# Editing a minibinder against a bacterial PTS nitrogen regulatory IIA component

The target was the bacterial PTS system nitrogen regulatory IIA component.

Target sequence: MIEQMLKPEYIINDVEIPSKTKEDAIKKISEICSEKQPLNEKELSKSFLKREKIDSTGFGNHIAIPHAKIKKLKSPMISIIRFKEEINWNSIDEKPVKVAIALVMPYSDEQNMHLKIISKFARNLVNEDFLNKLIKEKDSKKLYKYIIEKLGE

Starting binder sequence: MTEEEKEERKEFLKYIIIILIIIYTAAADIILDYIDDNEDDDDDDDDEDDDGDDDDDDEVKDEVDEIIKQLSRQRRQLYKDVMEEIKQVEQ

Predicted starting complex, target first:
Amino acid sequence: MIEQMLKPEYIINDVEIPSKTKEDAIKKISEICSEKQPLNEKELSKSFLKREKIDSTGFGNHIAIPHAKIKKLKSPMISIIRFKEEINWNSIDEKPVKVAIALVMPYSDEQNMHLKIISKFARNLVNEDFLNKLIKEKDSKKLYKYIIEKLGE
Amino acid sequence: MTEEEKEERKEFLKYIIIILIIIYTAAADIILDYIDDNEDDDDDDDDEDDDGDDDDDDEVKDEVDEIIKQLSRQRRQLYKDVMEEIKQVEQ
Repeated sequence: MIEQMLKPEYIINDVEIPSKTKEDAIKKISEICSEKQPLNEKELSKSFLKREKIDSTGFGNHIAIPHAKIKKLKSPMISIIRFKEEINWNSIDEKPVKVAIALVMPYSDEQNMHLKIISKFARNLVNEDFLNKLIKEKDSKKLYKYIIEKLGE
Repeated sequence: MTEEEKEERKEFLKYIIIILIIIYTAAADIILDYIDDNEDDDDDDDDEDDDGDDDDDDEVKDEVDEIIKQLSRQRRQLYKDVMEEIKQVEQ
């Protein structure tokens, strides 16, 4: 499941968001995702923001998991965006975000799939070693392999 | 408390945090589905660009906004309580 949604090239480092706002970060994330597969960038951005308006997707410990459903998506996607500067995300612990784990799902997706993915990440986000790798490992191939090893089980 | 009991309590509290993430994510999905079902614009009939105030959704938006605020406050308070308990166990 996660092995089909995440690829090393979906891990993007040193992303700059000059305003340091989550809205601009989400717009940039949507642009990045549209460069990796055909999708409607404006629809994706709108869907992410609609979810953020319900309540912040900042889970604490500098991690956010923005998630969205869009039409006409060929395959579900996970993208890991590591920001060069921290982003104000109104996170649950009031700390800024260093890493966004973006989930892009088709409208036909059952709610269970993205909840299963978020559950797998949440179980590991309470682990300090996992958090440190997510934030600090600069080699995207090494980080990809680490994530697949931890979440594939 | 022994060191083993402290570790068991911390693991339990971390598990509670995981459950909170899952439950509030599912709640947000339900709210989004409700919002989508109650928007009466059939897709994108935004031919007229300025009716601006749109009408009939104001009461639904106010009720949904209040539910959203309640859920956000509850989530943040529960998170804070659990984190404070973790700190107390570590002492």

All structures and outcomes here were computed by a model, and none was measured in an assay.

## Candidate 1: p.Arg75Lys

Arg75, on the binder's second helix, formed a salt bridge with target Asp55, packed against Asp55 and Ile92, and hydrogen-bonded to the backbone of Ser56. With lysine there, the binder was predicted to bind more tightly than the starting design, and it became the reference, the best design so far.

Lys75 kept the salt bridge and the Ile92 contact but gave up the backbone bond. Elsewhere, binder Asp29 gained a salt bridge to target Arg51, while binder Arg76 lost its bridge to Asp55, and binder Ile21 and Ala28 each lost a packing contact. The benefit may have come from this wider rearrangement.

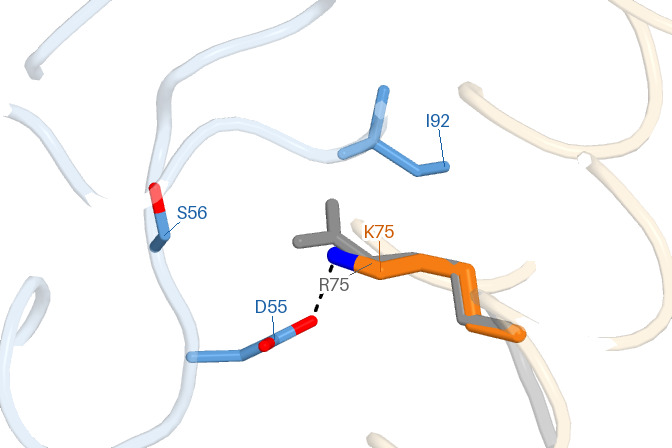
Close-up of p.Arg75Lys, with the old side chain gray, the new one orange, and target Asp55, Ser56 and Ile92 blue. Here and below, any dashes link polar atoms that lie close in one sampled model; the description keeps to bonds found in a majority of the models.

## Candidate 2: p.Ala27Ile

Ala27, on the binder's first helix, had no steady contact with the target. Predicted affinity stayed flat with isoleucine, and the reference stood. Ile27 made no steady contact either, so its extra hydrophobic surface apparently had no target partner.

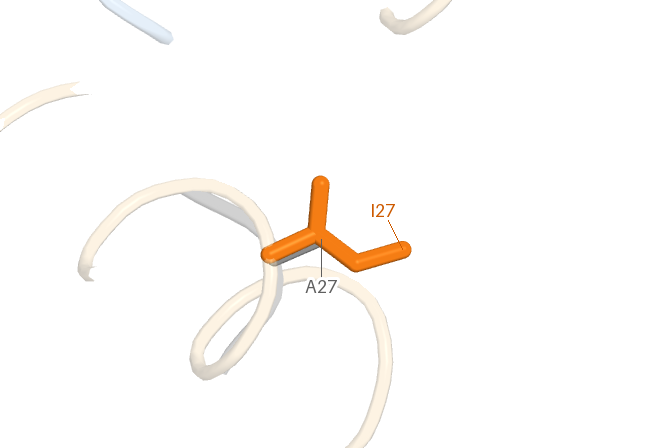
Close-up of p.Ala27Ile, with no target residue near enough to be drawn.

## Candidate 3: p.Glu39Lys

Binder Glu39, on the first helix, formed a salt bridge with target Lys50. Reversing its charge had no expected effect on affinity, and the edit was not kept. Lys39 had no lasting contact with the target, which suggested that the bridge had contributed little.

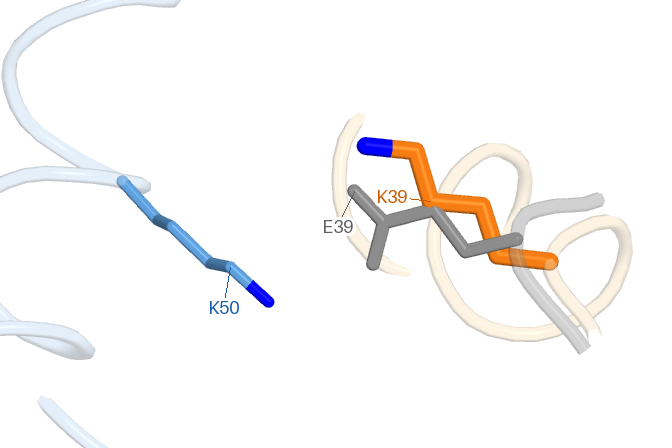
Close-up of p.Glu39Lys with target Lys50.

## Candidate 4: p.Lys80Arg

Lys80, on the binder's second helix, only grazed target Glu94. Arginine left the modelled hold neither tighter nor looser, and the reference was unchanged. Arg80 found no steady partner, and binder Ser72 lost its hydrogen bond to target Asp55. Neither interaction seemed to matter much.

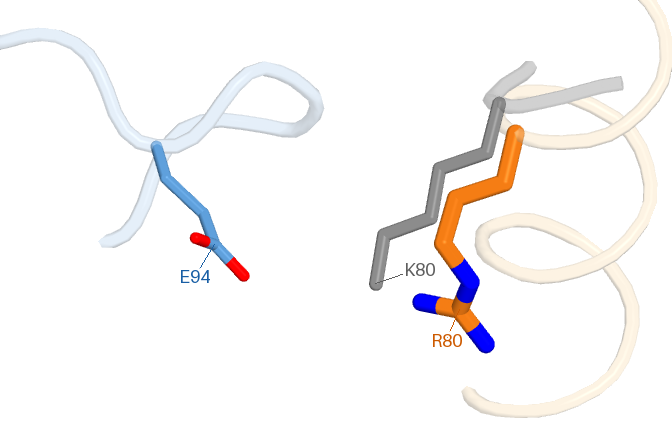
Close-up of p.Lys80Arg with target Glu94.

## Candidate 5: p.Glu39Tyr

This edit replaced binder Glu39, the partner of target Lys50, with a neutral aromatic residue. The candidate was predicted to engage the target about as well as the reference, which stayed. The ring settled on no target residue, and the salt bridge again looked dispensable.

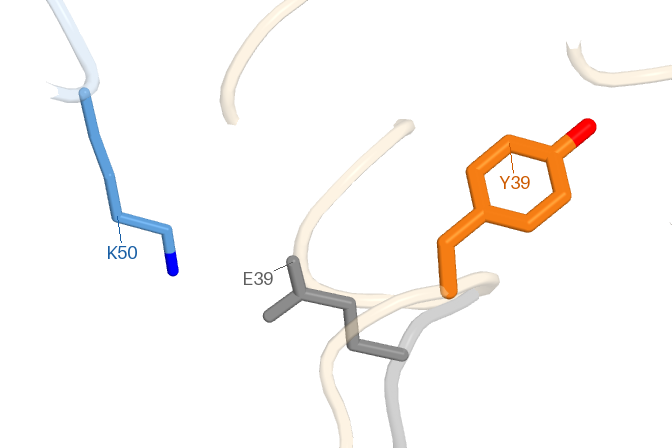
Close-up of p.Glu39Tyr with target Lys50.

## Candidate 6: p.Ile21Phe

In the reference, Ile21 on the binder's first helix packed against target Phe59 alone. The phenylalanine variant was predicted to bind more tightly and became the new reference.

Phe21 retained Phe59 and also reached target Ile65 and Ile118. These residues form a hydrophobic patch where loop and helix meet, and the longer, flat side chain probably covered nonpolar surface that isoleucine could not reach.

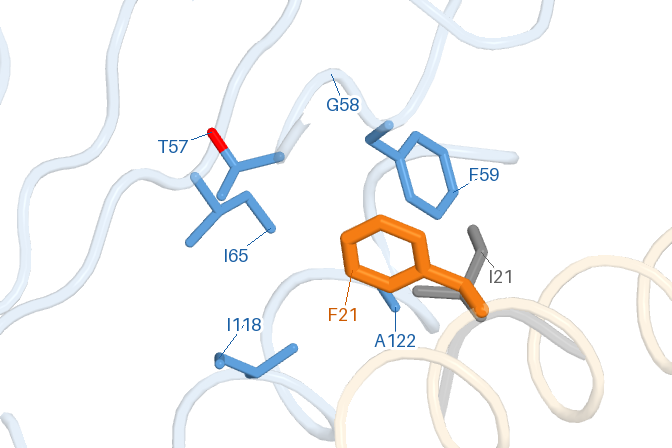
Close-up of p.Ile21Phe with target residues including Phe59, Ile65 and Ile118.

## Candidate 7: p.Leu32Asn

Leu32, on the binder's first helix, lay against target Lys50 and Arg51. Computed affinity held level with asparagine, so leucine stayed. Asn32 packed on target Arg51 and Ile54 instead. This partly charged surface evidently tolerated a polar side chain of similar size.

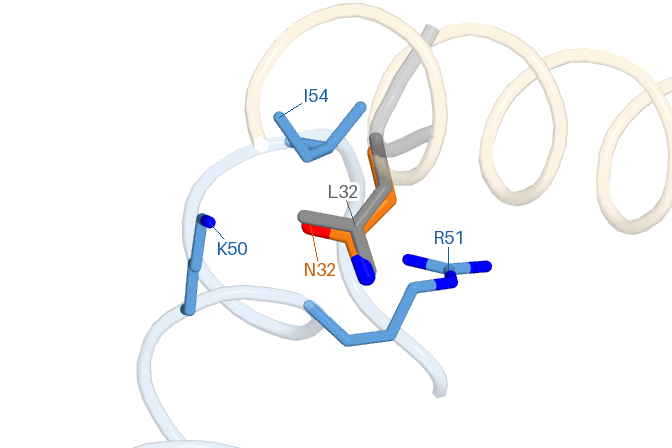
Close-up of p.Leu32Asn with target Lys50, Arg51 and Ile54.

## Candidate 8: p.Phe21Tyr

This edit added a hydroxyl to binder Phe21, which rested on target Phe59, Ile65 and Ile118. No effect on affinity was expected, and phenylalanine remained.

Tyr21 preserved that packing, and it both touched target Thr57 and hydrogen-bonded to its backbone. A hydroxyl must shed water to enter an interface, and the new bond may only have repaid that cost.

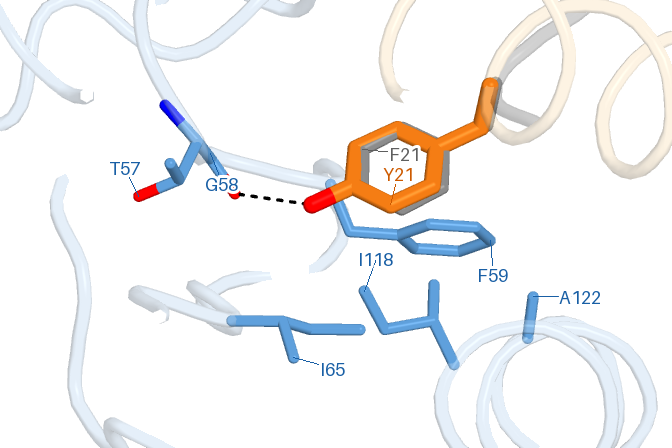
Close-up of p.Phe21Tyr with target residues including Thr57, Phe59, Ile65 and Ile118.

## Candidate 9: p.Glu39Arg

Here arginine replaced the binder glutamate that paired with target Lys50. The predicted hold was essentially the same, and the reference stood. Arg39 placed its positive charge close to Lys50 without an evident penalty. Together with the lysine and tyrosine variants, this suggested a peripheral position where solvent screened the charges.

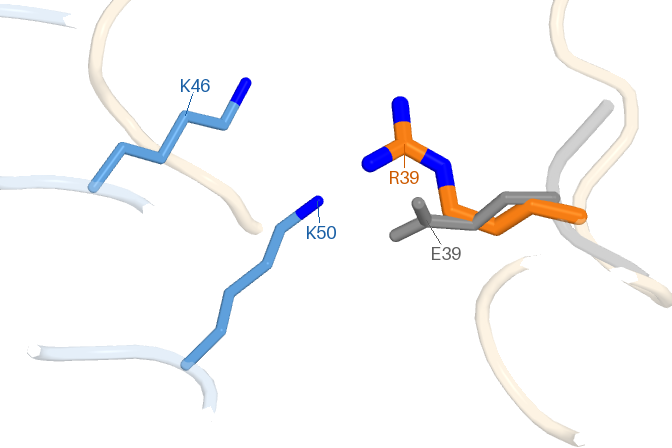
Close-up of p.Glu39Arg with target Lys46 and Lys50.

## Candidate 10: p.Ile22Tyr

Ile22, on the binder's first helix, packed against Ser119 in a target helix. With tyrosine in place, the target was predicted to be engaged less well than by the reference, and the edit was dropped.

Tyr22 lost Ser119 and lay on target Leu115 instead. The ring was probably a poor fit for the space that isoleucine had filled between the helices.

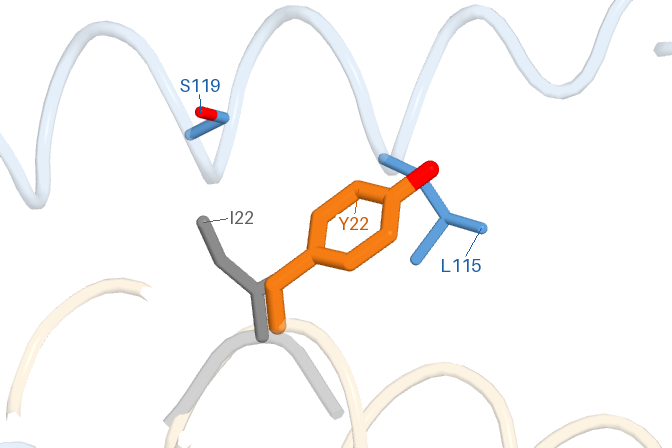
Close-up of p.Ile22Tyr with target Leu115 and Ser119.

## Candidate 11: p.Lys14Arg

Lys14, on the binder's first helix, leaned on target Val126. The arginine variant was predicted to bind on a par with the reference and was not carried forward. Arg14 made the same contact, presumably through the aliphatic stem that both side chains share.

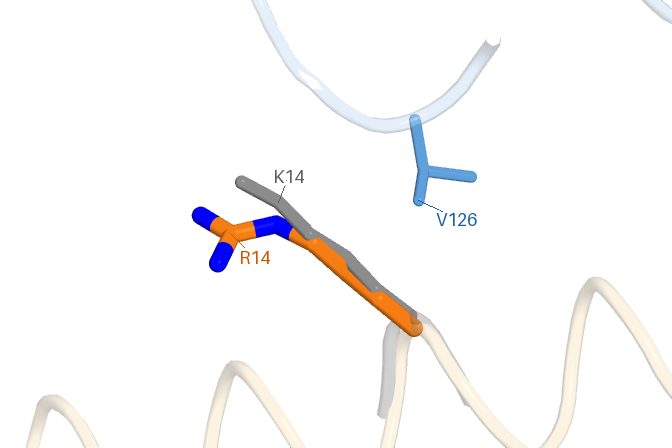
Close-up of p.Lys14Arg with target Val126.

## Candidate 12: p.Asp33Ala

Binder Asp33, on the first helix, made only a glancing contact with target Lys69. Modelled affinity was flat with alanine, so the reference remained. Ala33 had no steady contact, and binder Ala26 slipped off target Leu115. The opposite charges had apparently been too loosely paired to count.

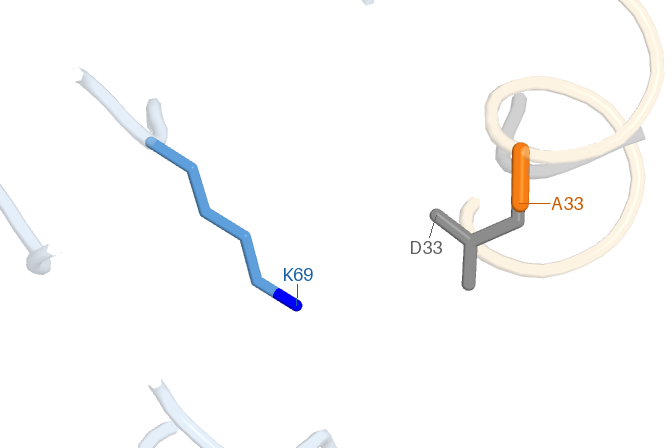
Close-up of p.Asp33Ala with target Lys69.

## Candidate 13: p.Phe21Asp and p.Tyr79Met

Two binder aromatics were replaced together. Phe21 had covered target Phe59, Ile65 and Ile118, while Tyr79, on the second helix, had packed on target Ile92 and Asp93. The expected effect on affinity was strongly detrimental, and both edits were discarded.

Asp21 retained only Phe59, and Met79 only Ile92. Binder Lys75 also lost Ile92, although binder Arg76 regained its salt bridge to target Asp55. Putting a short, charged side chain on a hydrophobic patch was a plausible cause, but neither edit was tested alone, so their shares remained unknown.

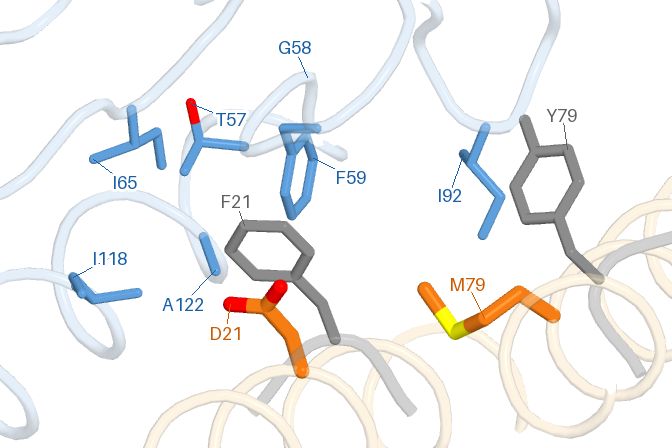
Close-up of p.Phe21Asp and p.Tyr79Met with target residues including Phe59, Ile65, Ile92 and Ile118.

## Candidate 14: p.Ile22Ser

This time binder Ile22, which rested on target Ser119, became a small polar residue. The modelled hold was looser, and isoleucine stayed.

Ser22 scarcely reached Ser119. Both a larger and a smaller side chain had now lost this packing and fared worse, suggesting that the site favored isoleucine's size and nonpolar shape.

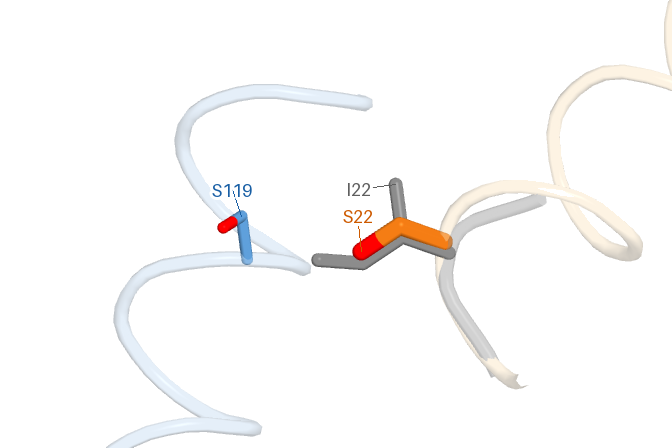
Close-up of p.Ile22Ser with target Ser119.

## Candidate 15: p.Asp29Thr

Asp29, on the binder's first helix, formed a salt bridge with target Arg51, and it packed against and hydrogen-bonded to target His114. With threonine, predicted engagement of the target matched that of the reference, which was retained.

Thr29 kept both interactions with His114 but lost the bridge, while binder Arg76 gained one to target Asp55. Either the charge at position 29 mattered little or the two changes offset each other.

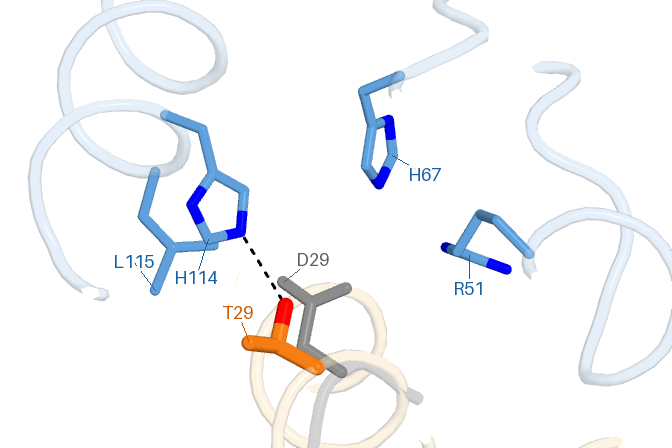
Close-up of p.Asp29Thr with target Arg51, His67, His114 and Leu115.

## Candidate 16: p.Ile35Arg and p.Asp36Leu

On the binder's first helix, Ile35 brushed target Ile54, and Asp36 formed a salt bridge with target Lys50. The double variant was predicted to bind about as tightly as the reference, and neither edit was kept.

Arg35 packed on Ile54, whereas Leu36 only skimmed target Lys50 and Tyr107. The added packing may have balanced the lost bridge, or both may have been minor.

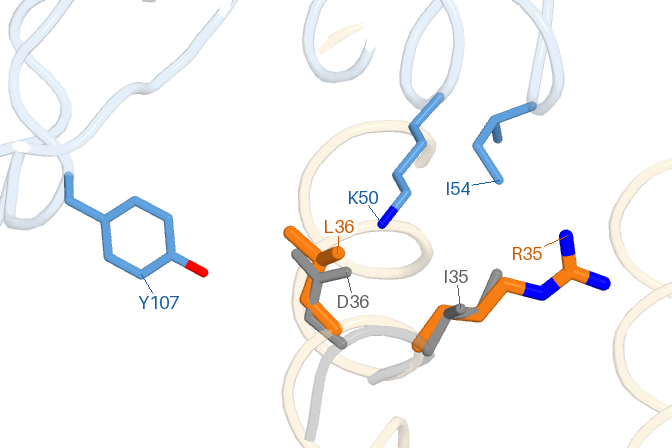
Close-up of p.Ile35Arg and p.Asp36Leu with target Lys50, Ile54 and Tyr107.

## Candidate 17: p.Ile18Ala and p.Ser72Arg

Ile18, on the binder's first helix, packed against target Ala122, Arg123 and Val126. Ser72, on the second, made only slight contact with target Asp55. With both edits, predicted affinity rose, and this candidate became the reference.

Ala18 kept only Ala122. Arg72 hydrogen-bonded to the backbone of target Lys53 and Ile54, while binder Arg76 lost its backbone bonds to target Asn90 and Ser91. Lys53 and Ile54 end a helix, where exposed carbonyls suit a positively charged donor. Arg72 may have capped that helix, or Ala18 may have eased crowding, but the pairing left the credit unresolved.

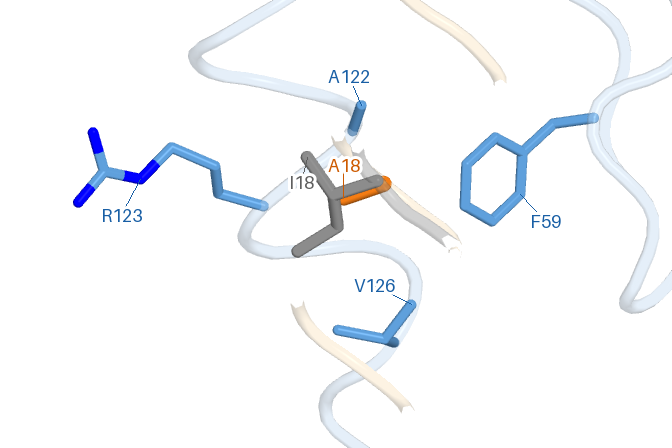
Close-up of p.Ile18Ala with target Phe59, Ala122, Arg123 and Val126.

## The final design: p.Ile18Ala, p.Ile21Phe, p.Ser72Arg and p.Arg75Lys

Candidate 17 was the best overall. It was predicted to bind far better than the starting design, and its interface was modelled with confidence.

Final binder sequence: MTEEEKEERKEFLKYIIAILFIIYTAAADIILDYIDDNEDDDDDDDDEDDDGDDDDDDEVKDEVDEIIKQLRRQKRQLYKDVMEEIKQVEQ

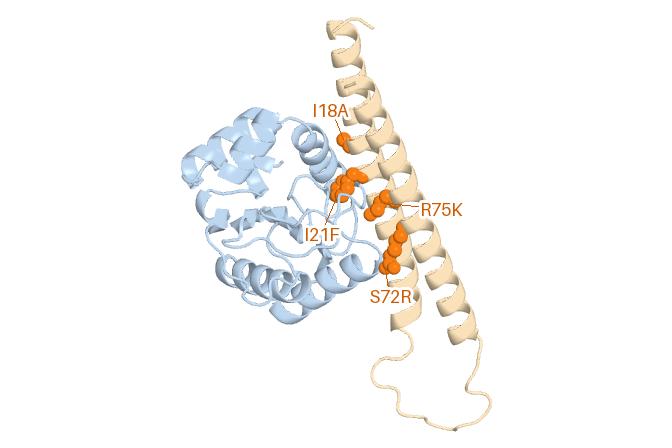
The whole final complex, with the target pale blue, the binder pale orange, and side chains that differ from the start as orange spheres.

## What the predictions favored

On the binder's first helix, the predictions favored an aromatic ring at position 21 over target Phe59, Ile65 and Ile118, with phenylalanine and tyrosine serving about equally. Position 22 did best with isoleucine, a medium-sized hydrophobe, against target Ser119.

On the second helix, they favored lysine over arginine at position 75, bridging to target Asp55 and resting on Ile92. Arginine at binder position 72, bonded to the backbone of target Lys53 and Ile54, was favored in combination with alanine at position 18.

Binder positions 14, 27, 32, 33, 39 and 80 tolerated the substitutions tried, as did position 29 with its bond to target His114 preserved. Individual salt bridges to target Lys50 appeared expendable. The changes to avoid were tyrosine or serine at binder position 22 and, above all, aspartate at 21 combined with methionine at 79.